# Designing a nanobody against a SiaC family protein

The target was a SiaC family regulatory phosphoprotein domain-containing protein from Cytophagales.

Target sequence: MLRPLHLERKPDTPAVKFDLNGTLSVAGRSLPENAESFYKPLIDWVDRYADTAEPAVTVLTIELEYFNSSSVKQILMILLKLEELHRKEGKEVQVIWSYNQDDELMEMKGREMESLIDLPFSMQAYSL

Starting nanobody, numbered sequentially rather than by an antibody scheme: QVQLVESGGGLVQAGDSLRVSCAGSGFTFLLYLMGWFRQAPGKEREFVASILPAGTAYYADSVRGRFTISRDNAESMMYLQMNSLKPEDTAVYYCAAIRIGRKINVTGGGFDYWGQGTQVTVSS

The two are predicted to dock like this:
């Protein structure tokens, strides 16, 4: 039985809150020493969720202050699993990419992710 | 048809707390940015607070630290907990919603849907 996945935020790894009601979030900084190891449980969770999801709508919020290059592939794999869910009849996925309004690089990274997948992105700029 | 119905307004004394609620119907609540605005007599409607689907909240400077916005996506409800109320908080409070699109303006006036409002009166 799939259960919610909650990981607390640490200095170099993000907070994760994946709930069965369709509310998913990743927030903080992503600088894991081994990105594959950190993200494997998240990717496995999303794969099972996409297979068995009961809610019609899923919203993933990504609010990363920073993520290193090794995290890029892992984040993309999460998005690709949600793209599979988005294509199912009666299912919809929305991504919210939240970034500091002064961080042009993080904005560009969000646009790049959007260009690589077929999911609707909402770009949300915040101020500190 | 998108419908937003506020409730919970009333008359309270300065320093009191009050919780207002907004019930949404006719739309998929999880796909919407939800917000509270207020309008005092003779003034323009102003932003109070907004909340994204995952719960990230934004506040006007005048209410930060005193007001807390929340949402219950399963019940399609949004709330505004107002603590340490002041006479200057007296206003009609409006629930507002906009479907999340390519860009999100969390503090702007671009909301598409509005409730009828609920009166909050804070006496000194």
């Amino acid at each position: 039985m799939l259960r919610p996945l909650h990981l607390e935020r640490k200095p170099d790894t993000p907070a994760v809150k994946f709930d069965l009601n369709g509310t998913l979030s990743v927030a903080g900084r992503s600088l894991p020493e081994n990105a594959e190891s950190f993200y494997k449980p998240l990717i496995d969770w999303v794969d099972r969720y996409a297979d068995t999801a009961e809610p019609a709508v899923t919203v993933l919020t990504i609010e990363l202050e920073y993520f290193n290059s090794s995290s890029v592939k892992q984040i993309l794999m999460i998005l690709l699993k949600l793209e599979e869910l988005h294509r199912k009849e009666g299912k919809e996925v929305q991504v919210i990419w939240s970034y500091n309004q002064d961080d042009e690089l993080m904005e560009m990274k969000g646009r790049e992710m959007e260009s690589l997948i077929d999911l609707p992105f909402s770009m949300q700029a915040y101020s500190l | 048809q998108v419908q937003l119905v506020e409730s919970g307004g009333g008359l309270v004394q300065a320093g009191d707390s009050l919780r207002v609620s907004c019930a949404g119907s006719g739309f998929t609540f999880l796909l919407y940015l939800m917000g509270w605005f207020r309008q005092a007599p003779g003034k323009e409607r102003e932003f109070v607070a907004s909340i994204l689907p995952a719960g990230t909240a934004y506040y006007a400077d005048s209410v930060r630290g005193r007001f807390t916005i929340s949402r219950d996506n399963a019940e399609s409800m949004m709330y505004l907990q107002m603590n340490s109320l002041k006479p200057e908080d007296t206003a009609v409070y409006y629930c507002a919603a906009i479907r999340i699109g390519r860009k999100i303006n969390v503090t702007g006036g671009g909301f598409d849907y509005w409730g009828q409002g609920t009166q909050v009166t804070v006496s000194s």

All structures and outcomes described here were computed predictions, not experimental measurements.

## Design 1

Serine in place of Ile104, in the binder's CDR3, left predicted affinity about the same. Isoleucine had rested against target Gln124, while the variant's position on the target was uncertain. The tie suggested that this side-chain contact mattered little. The starting design remained the incumbent, the best so far.

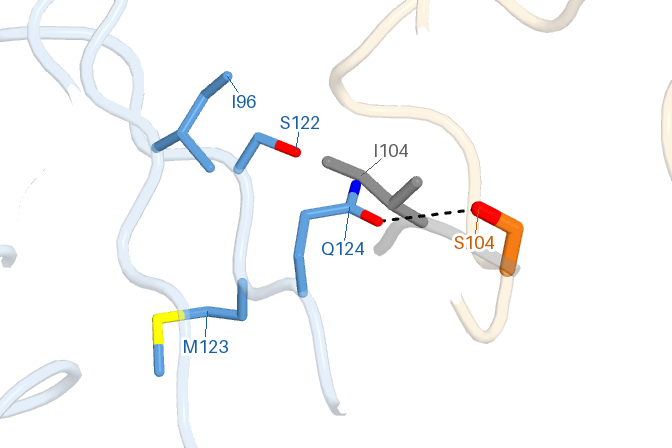
Serine (orange) in place of binder Ile104 (gray), with target Ile96, Ser122, Met123 and Gln124 (blue). In every panel, a dashed line is a polar contact in that particular model; a bond that most other predictions lack is treated as absent in the text.

## Design 2

With leucine in place of Ile100 and tyrosine in place of Ile104, both in CDR3, the nanobody was predicted to bind worse. Ile100 had lain against target Gln94 and Ile96, and Ile104 against target Gln124. No reliable complex emerged, and neither mutation could be blamed separately.

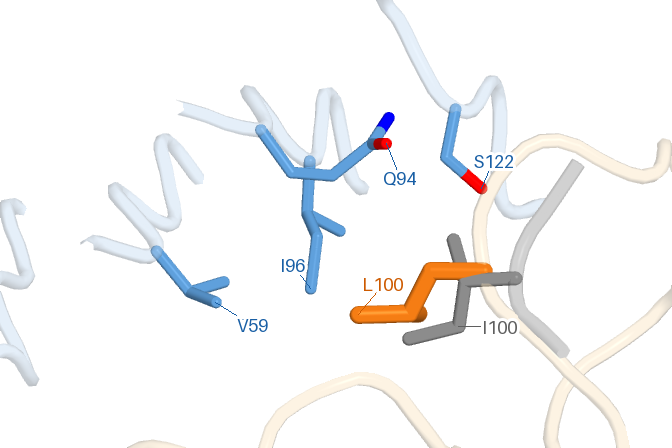
Leucine in place of binder Ile100, with target Val59, Gln94, Ile96 and Ser122.

## Design 3

Glutamine in place of binder Tyr58, in CDR2, together with asparagine in place of Ile100, was disfavored by the calculation. Tyr58 had only grazed target Ser98 and Tyr126. A polar amide at position 100 may have suited target Ile96 poorly, but the mutations were not separated and their contacts were unresolved.

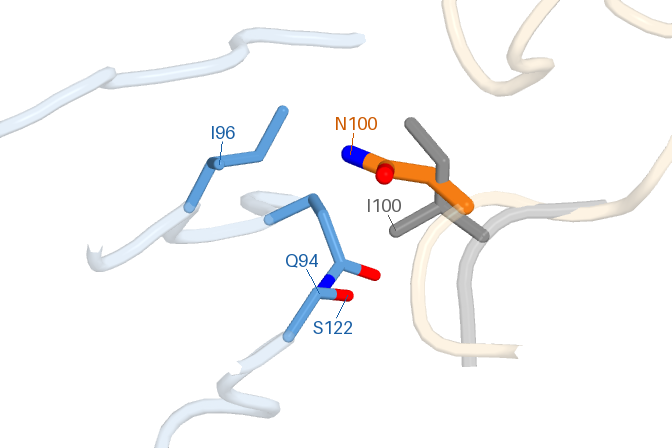
Asparagine in place of binder Ile100, overlaid on the incumbent's pose, with target Gln94, Ile96 and Ser122.

## Design 4

Leucine in place of Ala54, in the binder's CDR2, gave lower predicted affinity. Alanine had sat just within reach of target Thr23, Ser25 and Thr61. The variant could not be placed reliably, but a larger hydrocarbon plausibly made a poor neighbor for these hydroxyl-bearing residues.

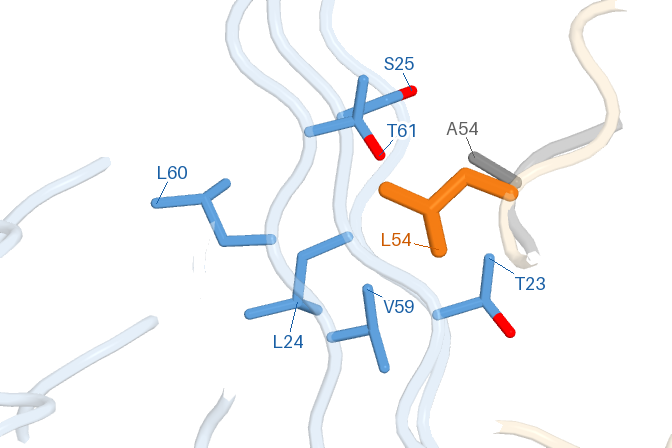
Leucine in place of binder Ala54, overlaid on the incumbent's pose, with target Thr23, Ser25 and Thr61.

## Design 5

With phenylalanine in place of Leu33, in CDR1, the nanobody was predicted to bind better. Leucine had made no consistent contact, whereas the ring reached target Ile96 and Gln124, probably filling space left empty before. In CDR3, binder Asn105 also gained packing against target Ala125 and Tyr126 and a hydrogen bond to Ser127. This design became the incumbent.

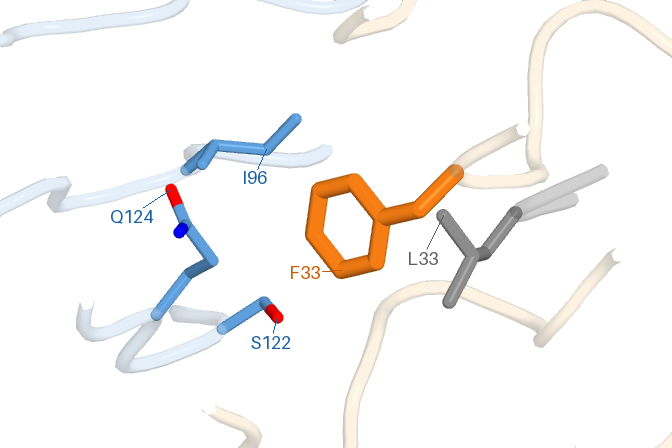
Phenylalanine in place of binder Leu33, with target Ile96, Ser122 and Gln124.

## Design 6

Proline in place of Val106, in the binder's CDR3, was strongly disfavored. Valine had packed against target Gln124 and shared a main-chain hydrogen bond with Ala125. Proline only brushed Ala125, and its neighbors suffered too: binder Ile104 lost its backbone bond to target Ala125, and binder Asn105 its packing against Ala125 and Tyr126. With a constrained backbone and no amide hydrogen, proline probably disrupted pairing with this target strand.

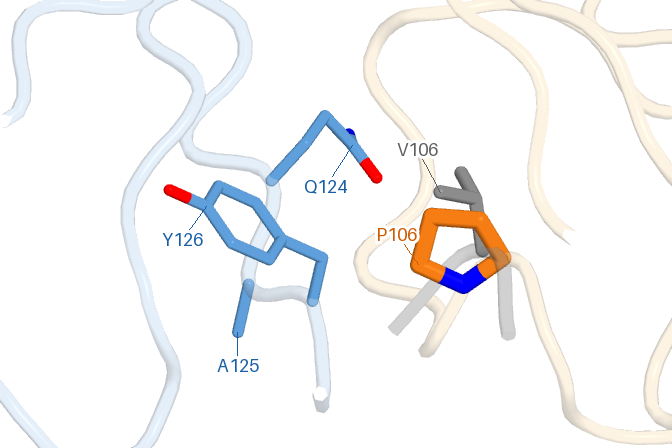
Proline in place of binder Val106, with target Gln124, Ala125 and Tyr126.

## Design 7

Lysine in place of binder Ile100 made predicted affinity much lower. In the incumbent, isoleucine had nestled against target Val59, Gln94 and Ile96. The lysine's contacts were uncertain, but burying a charge on this largely nonpolar patch was likely costly.

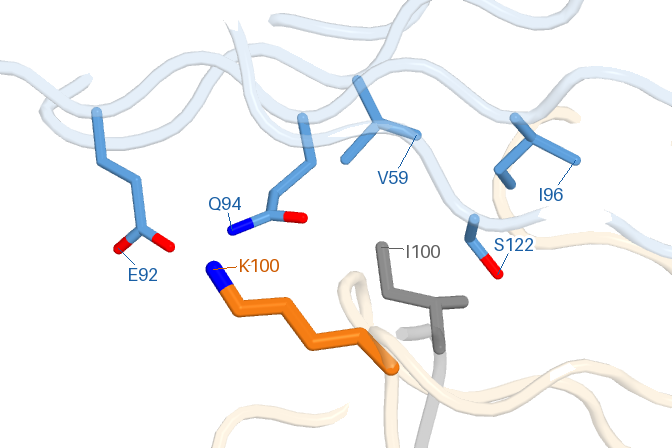
Lysine in place of binder Ile100, overlaid on the incumbent's pose, with target Val59, Gln94 and Ile96.

## Design 8

The nanobody with leucine in place of Asn105 was predicted to bind far worse. Asparagine had formed hydrogen bonds with target Gln101 and Ser127 while lying against Ala125 and Tyr126. Leucine kept only the Ala125 contact. Since the two side chains are similar in size, the missing amide was the likely cause.

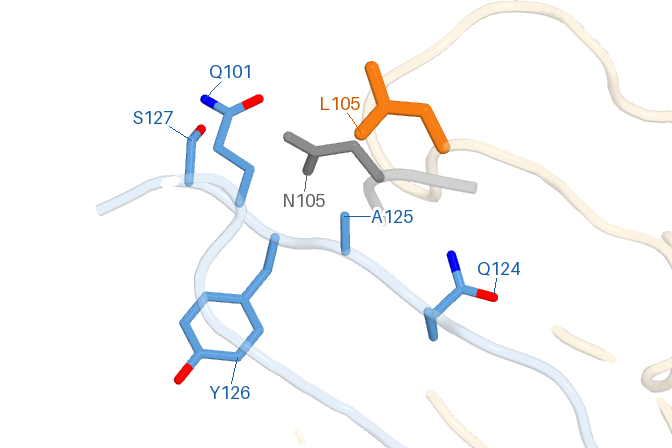
Leucine in place of binder Asn105, with target Gln101, Ala125, Tyr126 and Ser127.

## Design 9

Tryptophan in place of binder Ile104 was heavily disfavored by the calculation. Isoleucine had bonded to target Ala125 backbone to backbone, and the variant had no dependable pose. Because serine had been tolerated here in the starting design, excess bulk seemed a likelier explanation than the loss of isoleucine itself.

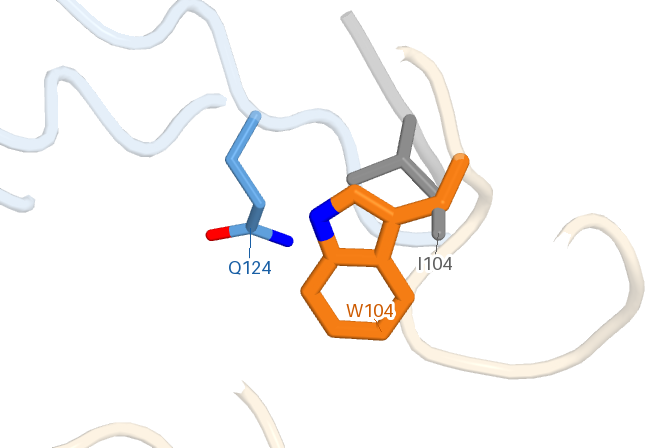
Tryptophan in place of binder Ile104, overlaid on the incumbent's pose, with target Gln124.

## Design 10

Isoleucine in place of binder Tyr58 and valine in place of Gly101, in CDR3, together lowered predicted affinity sharply. The incumbent's Tyr58 had hydrogen-bonded to target Glu63 and Ser98 and packed against Glu63 and Tyr126, while its Gly101 backbone had bonded to target Ser122. Removing the hydroxyl or crowding the glycine site could have hurt, but no trustworthy structure distinguished these possibilities.

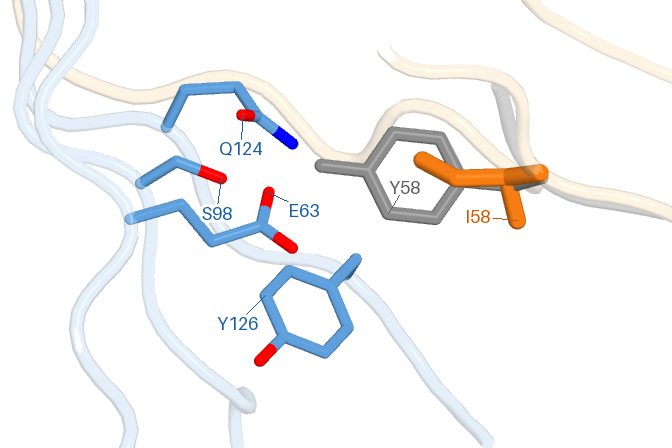
Isoleucine in place of binder Tyr58, overlaid on the incumbent's pose, with target Glu63, Ser98 and Tyr126.

## Design 11

Carrying isoleucine in place of Leu31, in CDR1, and lysine in place of Tyr58, the nanobody was predicted to bind much worse. Leu31 had touched target Val57, and Tyr58 had engaged target Glu63, Ser98 and Tyr126. The new contacts were too uncertain to explain the loss or assign it to either mutation.

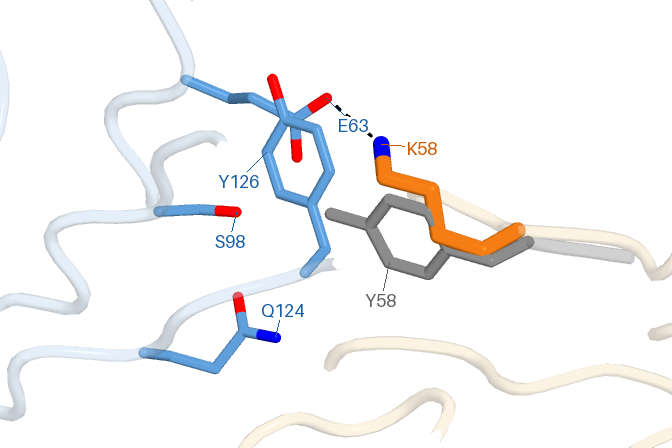
Lysine in place of binder Tyr58, with target Glu63, Ser98, Gln124 and Tyr126.

## Design 12

Isoleucine in place of binder Leu52, in CDR2, combined with leucine in place of Ile100, was favored by the calculation. Position 52 made only glancing contact before and after. Leu100 kept the packing against target Val59, Gln94 and Ile96 and added Ser122. Elsewhere, binder Leu31, Phe33 and Lys103 gained contacts with target Glu92, Ser122 and Met123, respectively.

Both mutations changed branching while preserving hydrophobicity, perhaps refining the fit, though neither could take sole credit. Leu100 had also appeared in Design 2, a reminder that a disfavored pair need not rule out each member. Both mutations were carried into the new incumbent.

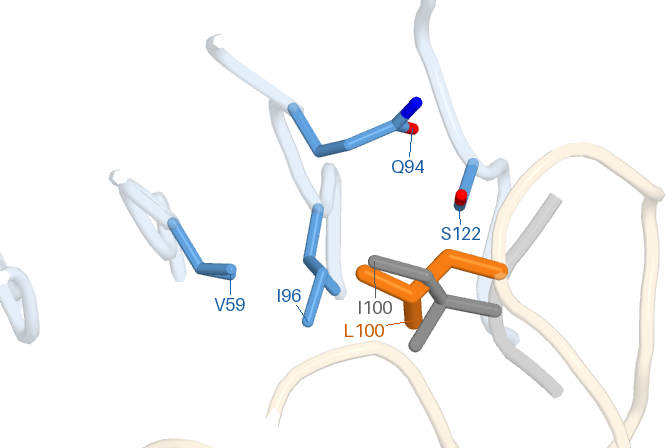
Leucine in place of binder Ile100, with target Val59, Gln94, Ile96 and Ser122.

## Design 13

With alanine in place of binder Pro53, in CDR2, and aspartate in place of Gly101, predicted affinity was far lower. Proline had covered target Val59 and Ile96, and the glycine backbone had bonded to target Ser122. The variant's binding mode was unclear, so reduced packing, added charge and lost glycine flexibility all remained possible causes.

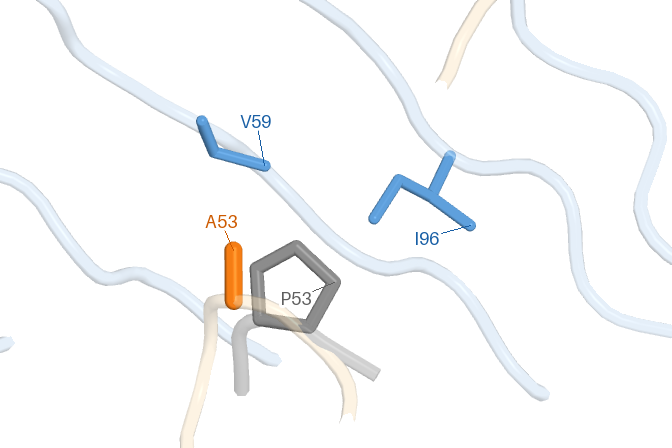
Alanine in place of binder Pro53, with target Val59 and Ile96.

## Design 14

Histidine in place of binder Leu100 was strongly disfavored. Leucine had fitted against target Val59, Gln94, Ile96 and Ser122, whereas histidine could not be located with confidence. As with lysine, the result suggested that this patch preferred an aliphatic, uncharged partner.

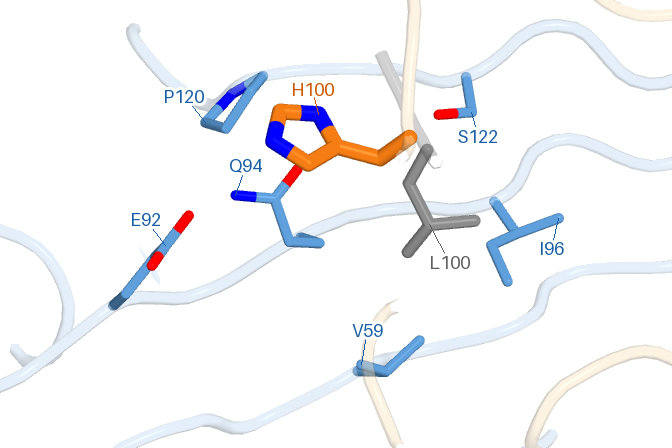
Histidine in place of binder Leu100, with target Val59, Gln94, Ile96 and Ser122.

## Design 15

Tryptophan in place of Leu31 and phenylalanine in place of Tyr58 yielded a nanobody predicted to bind far worse. Leu31 had leaned on target Val57 and Glu92, and Tyr58 had hydrogen-bonded to target Glu63 and Ser98 while touching Tyr126. Added bulk, the missing hydroxyl or both may have been responsible, but the modelled complex was too uncertain to tell.

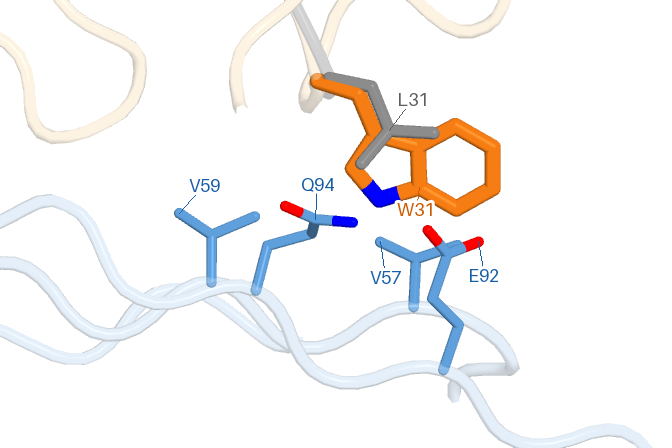
Tryptophan in place of binder Leu31, overlaid on the incumbent's pose, with target Val57, Val59, Glu92 and Gln94.

## Design 16

Asparagine in place of binder Ala54 gave much higher predicted affinity. Where alanine had scarcely reached the surface, asparagine hydrogen-bonded to target Ser25 and packed against Thr61. The gain came even though binder Tyr58 lost its hydrogen bond to target Glu63. Similarly sized leucine had been disfavored here in the starting design, so polarity probably mattered more than added volume. The mutation was kept.

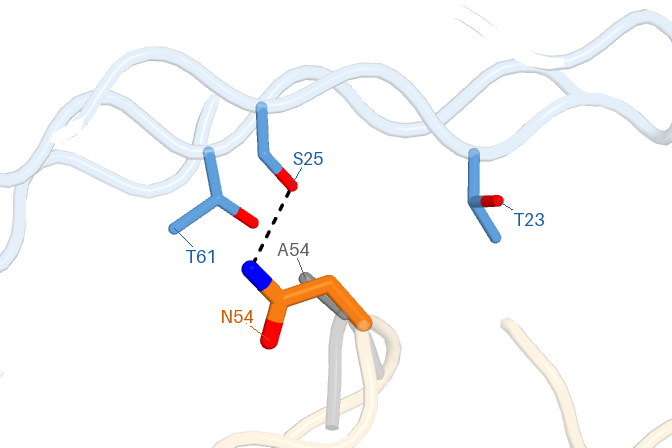
Asparagine in place of binder Ala54, with target Thr23, Ser25 and Thr61.

## The final design and the target's preferences

Design 16 was the best overall, carrying Phe33, Ile52, Asn54 and Leu100. It was predicted to bind far better than the starting nanobody, with a confidently modelled interface.

Final sequence: QVQLVESGGGLVQAGDSLRVSCAGSGFTFLLYFMGWFRQAPGKEREFVASIIPNGTAYYADSVRGRFTISRDNAESMMYLQMNSLKPEDTAVYYCAAIRLGRKINVTGGGFDYWGQGTQVTVSS

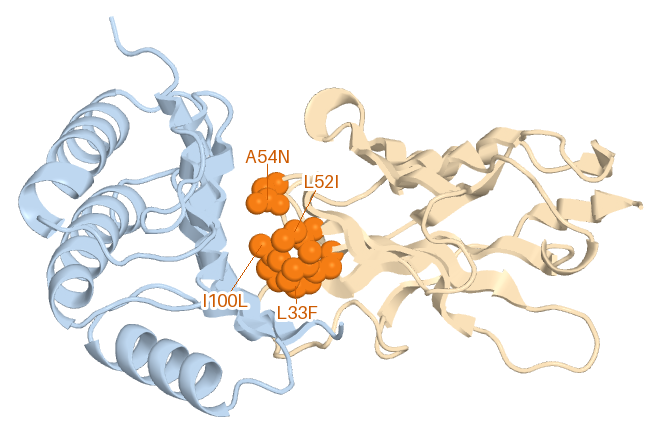
The final complex, with the target pale blue, the binder pale orange and side chains that differ from the start as orange spheres.

The predictions favored nonpolar coverage of the target strands bearing Val57, Val59 and Ile96, supplied by binder Leu30, Leu31, Pro53, an aromatic ring at 33 and an aliphatic side chain at 100. Around that patch they favored amides, with binder Asn54 bonding to target Ser25 and binder Asn105 to target Gln101 and Ser127.

The modelled interface also used the CDR3 backbone, with Gly101 bonded to target Ser122, and positions 104 and 106 paired with the target strand from Met123 to Ala125. Binder Arg99 and Lys103 formed salt bridges with target Glu92 and Glu107, respectively, though neither was varied.

The predictions argued against lysine or histidine at binder position 100, leucine at 54 or 105, tryptophan at 104 and proline at 106. They also favored retaining Leu31, Pro53, Tyr58 and Gly101, although more tentatively, because these were changed only alongside another mutation.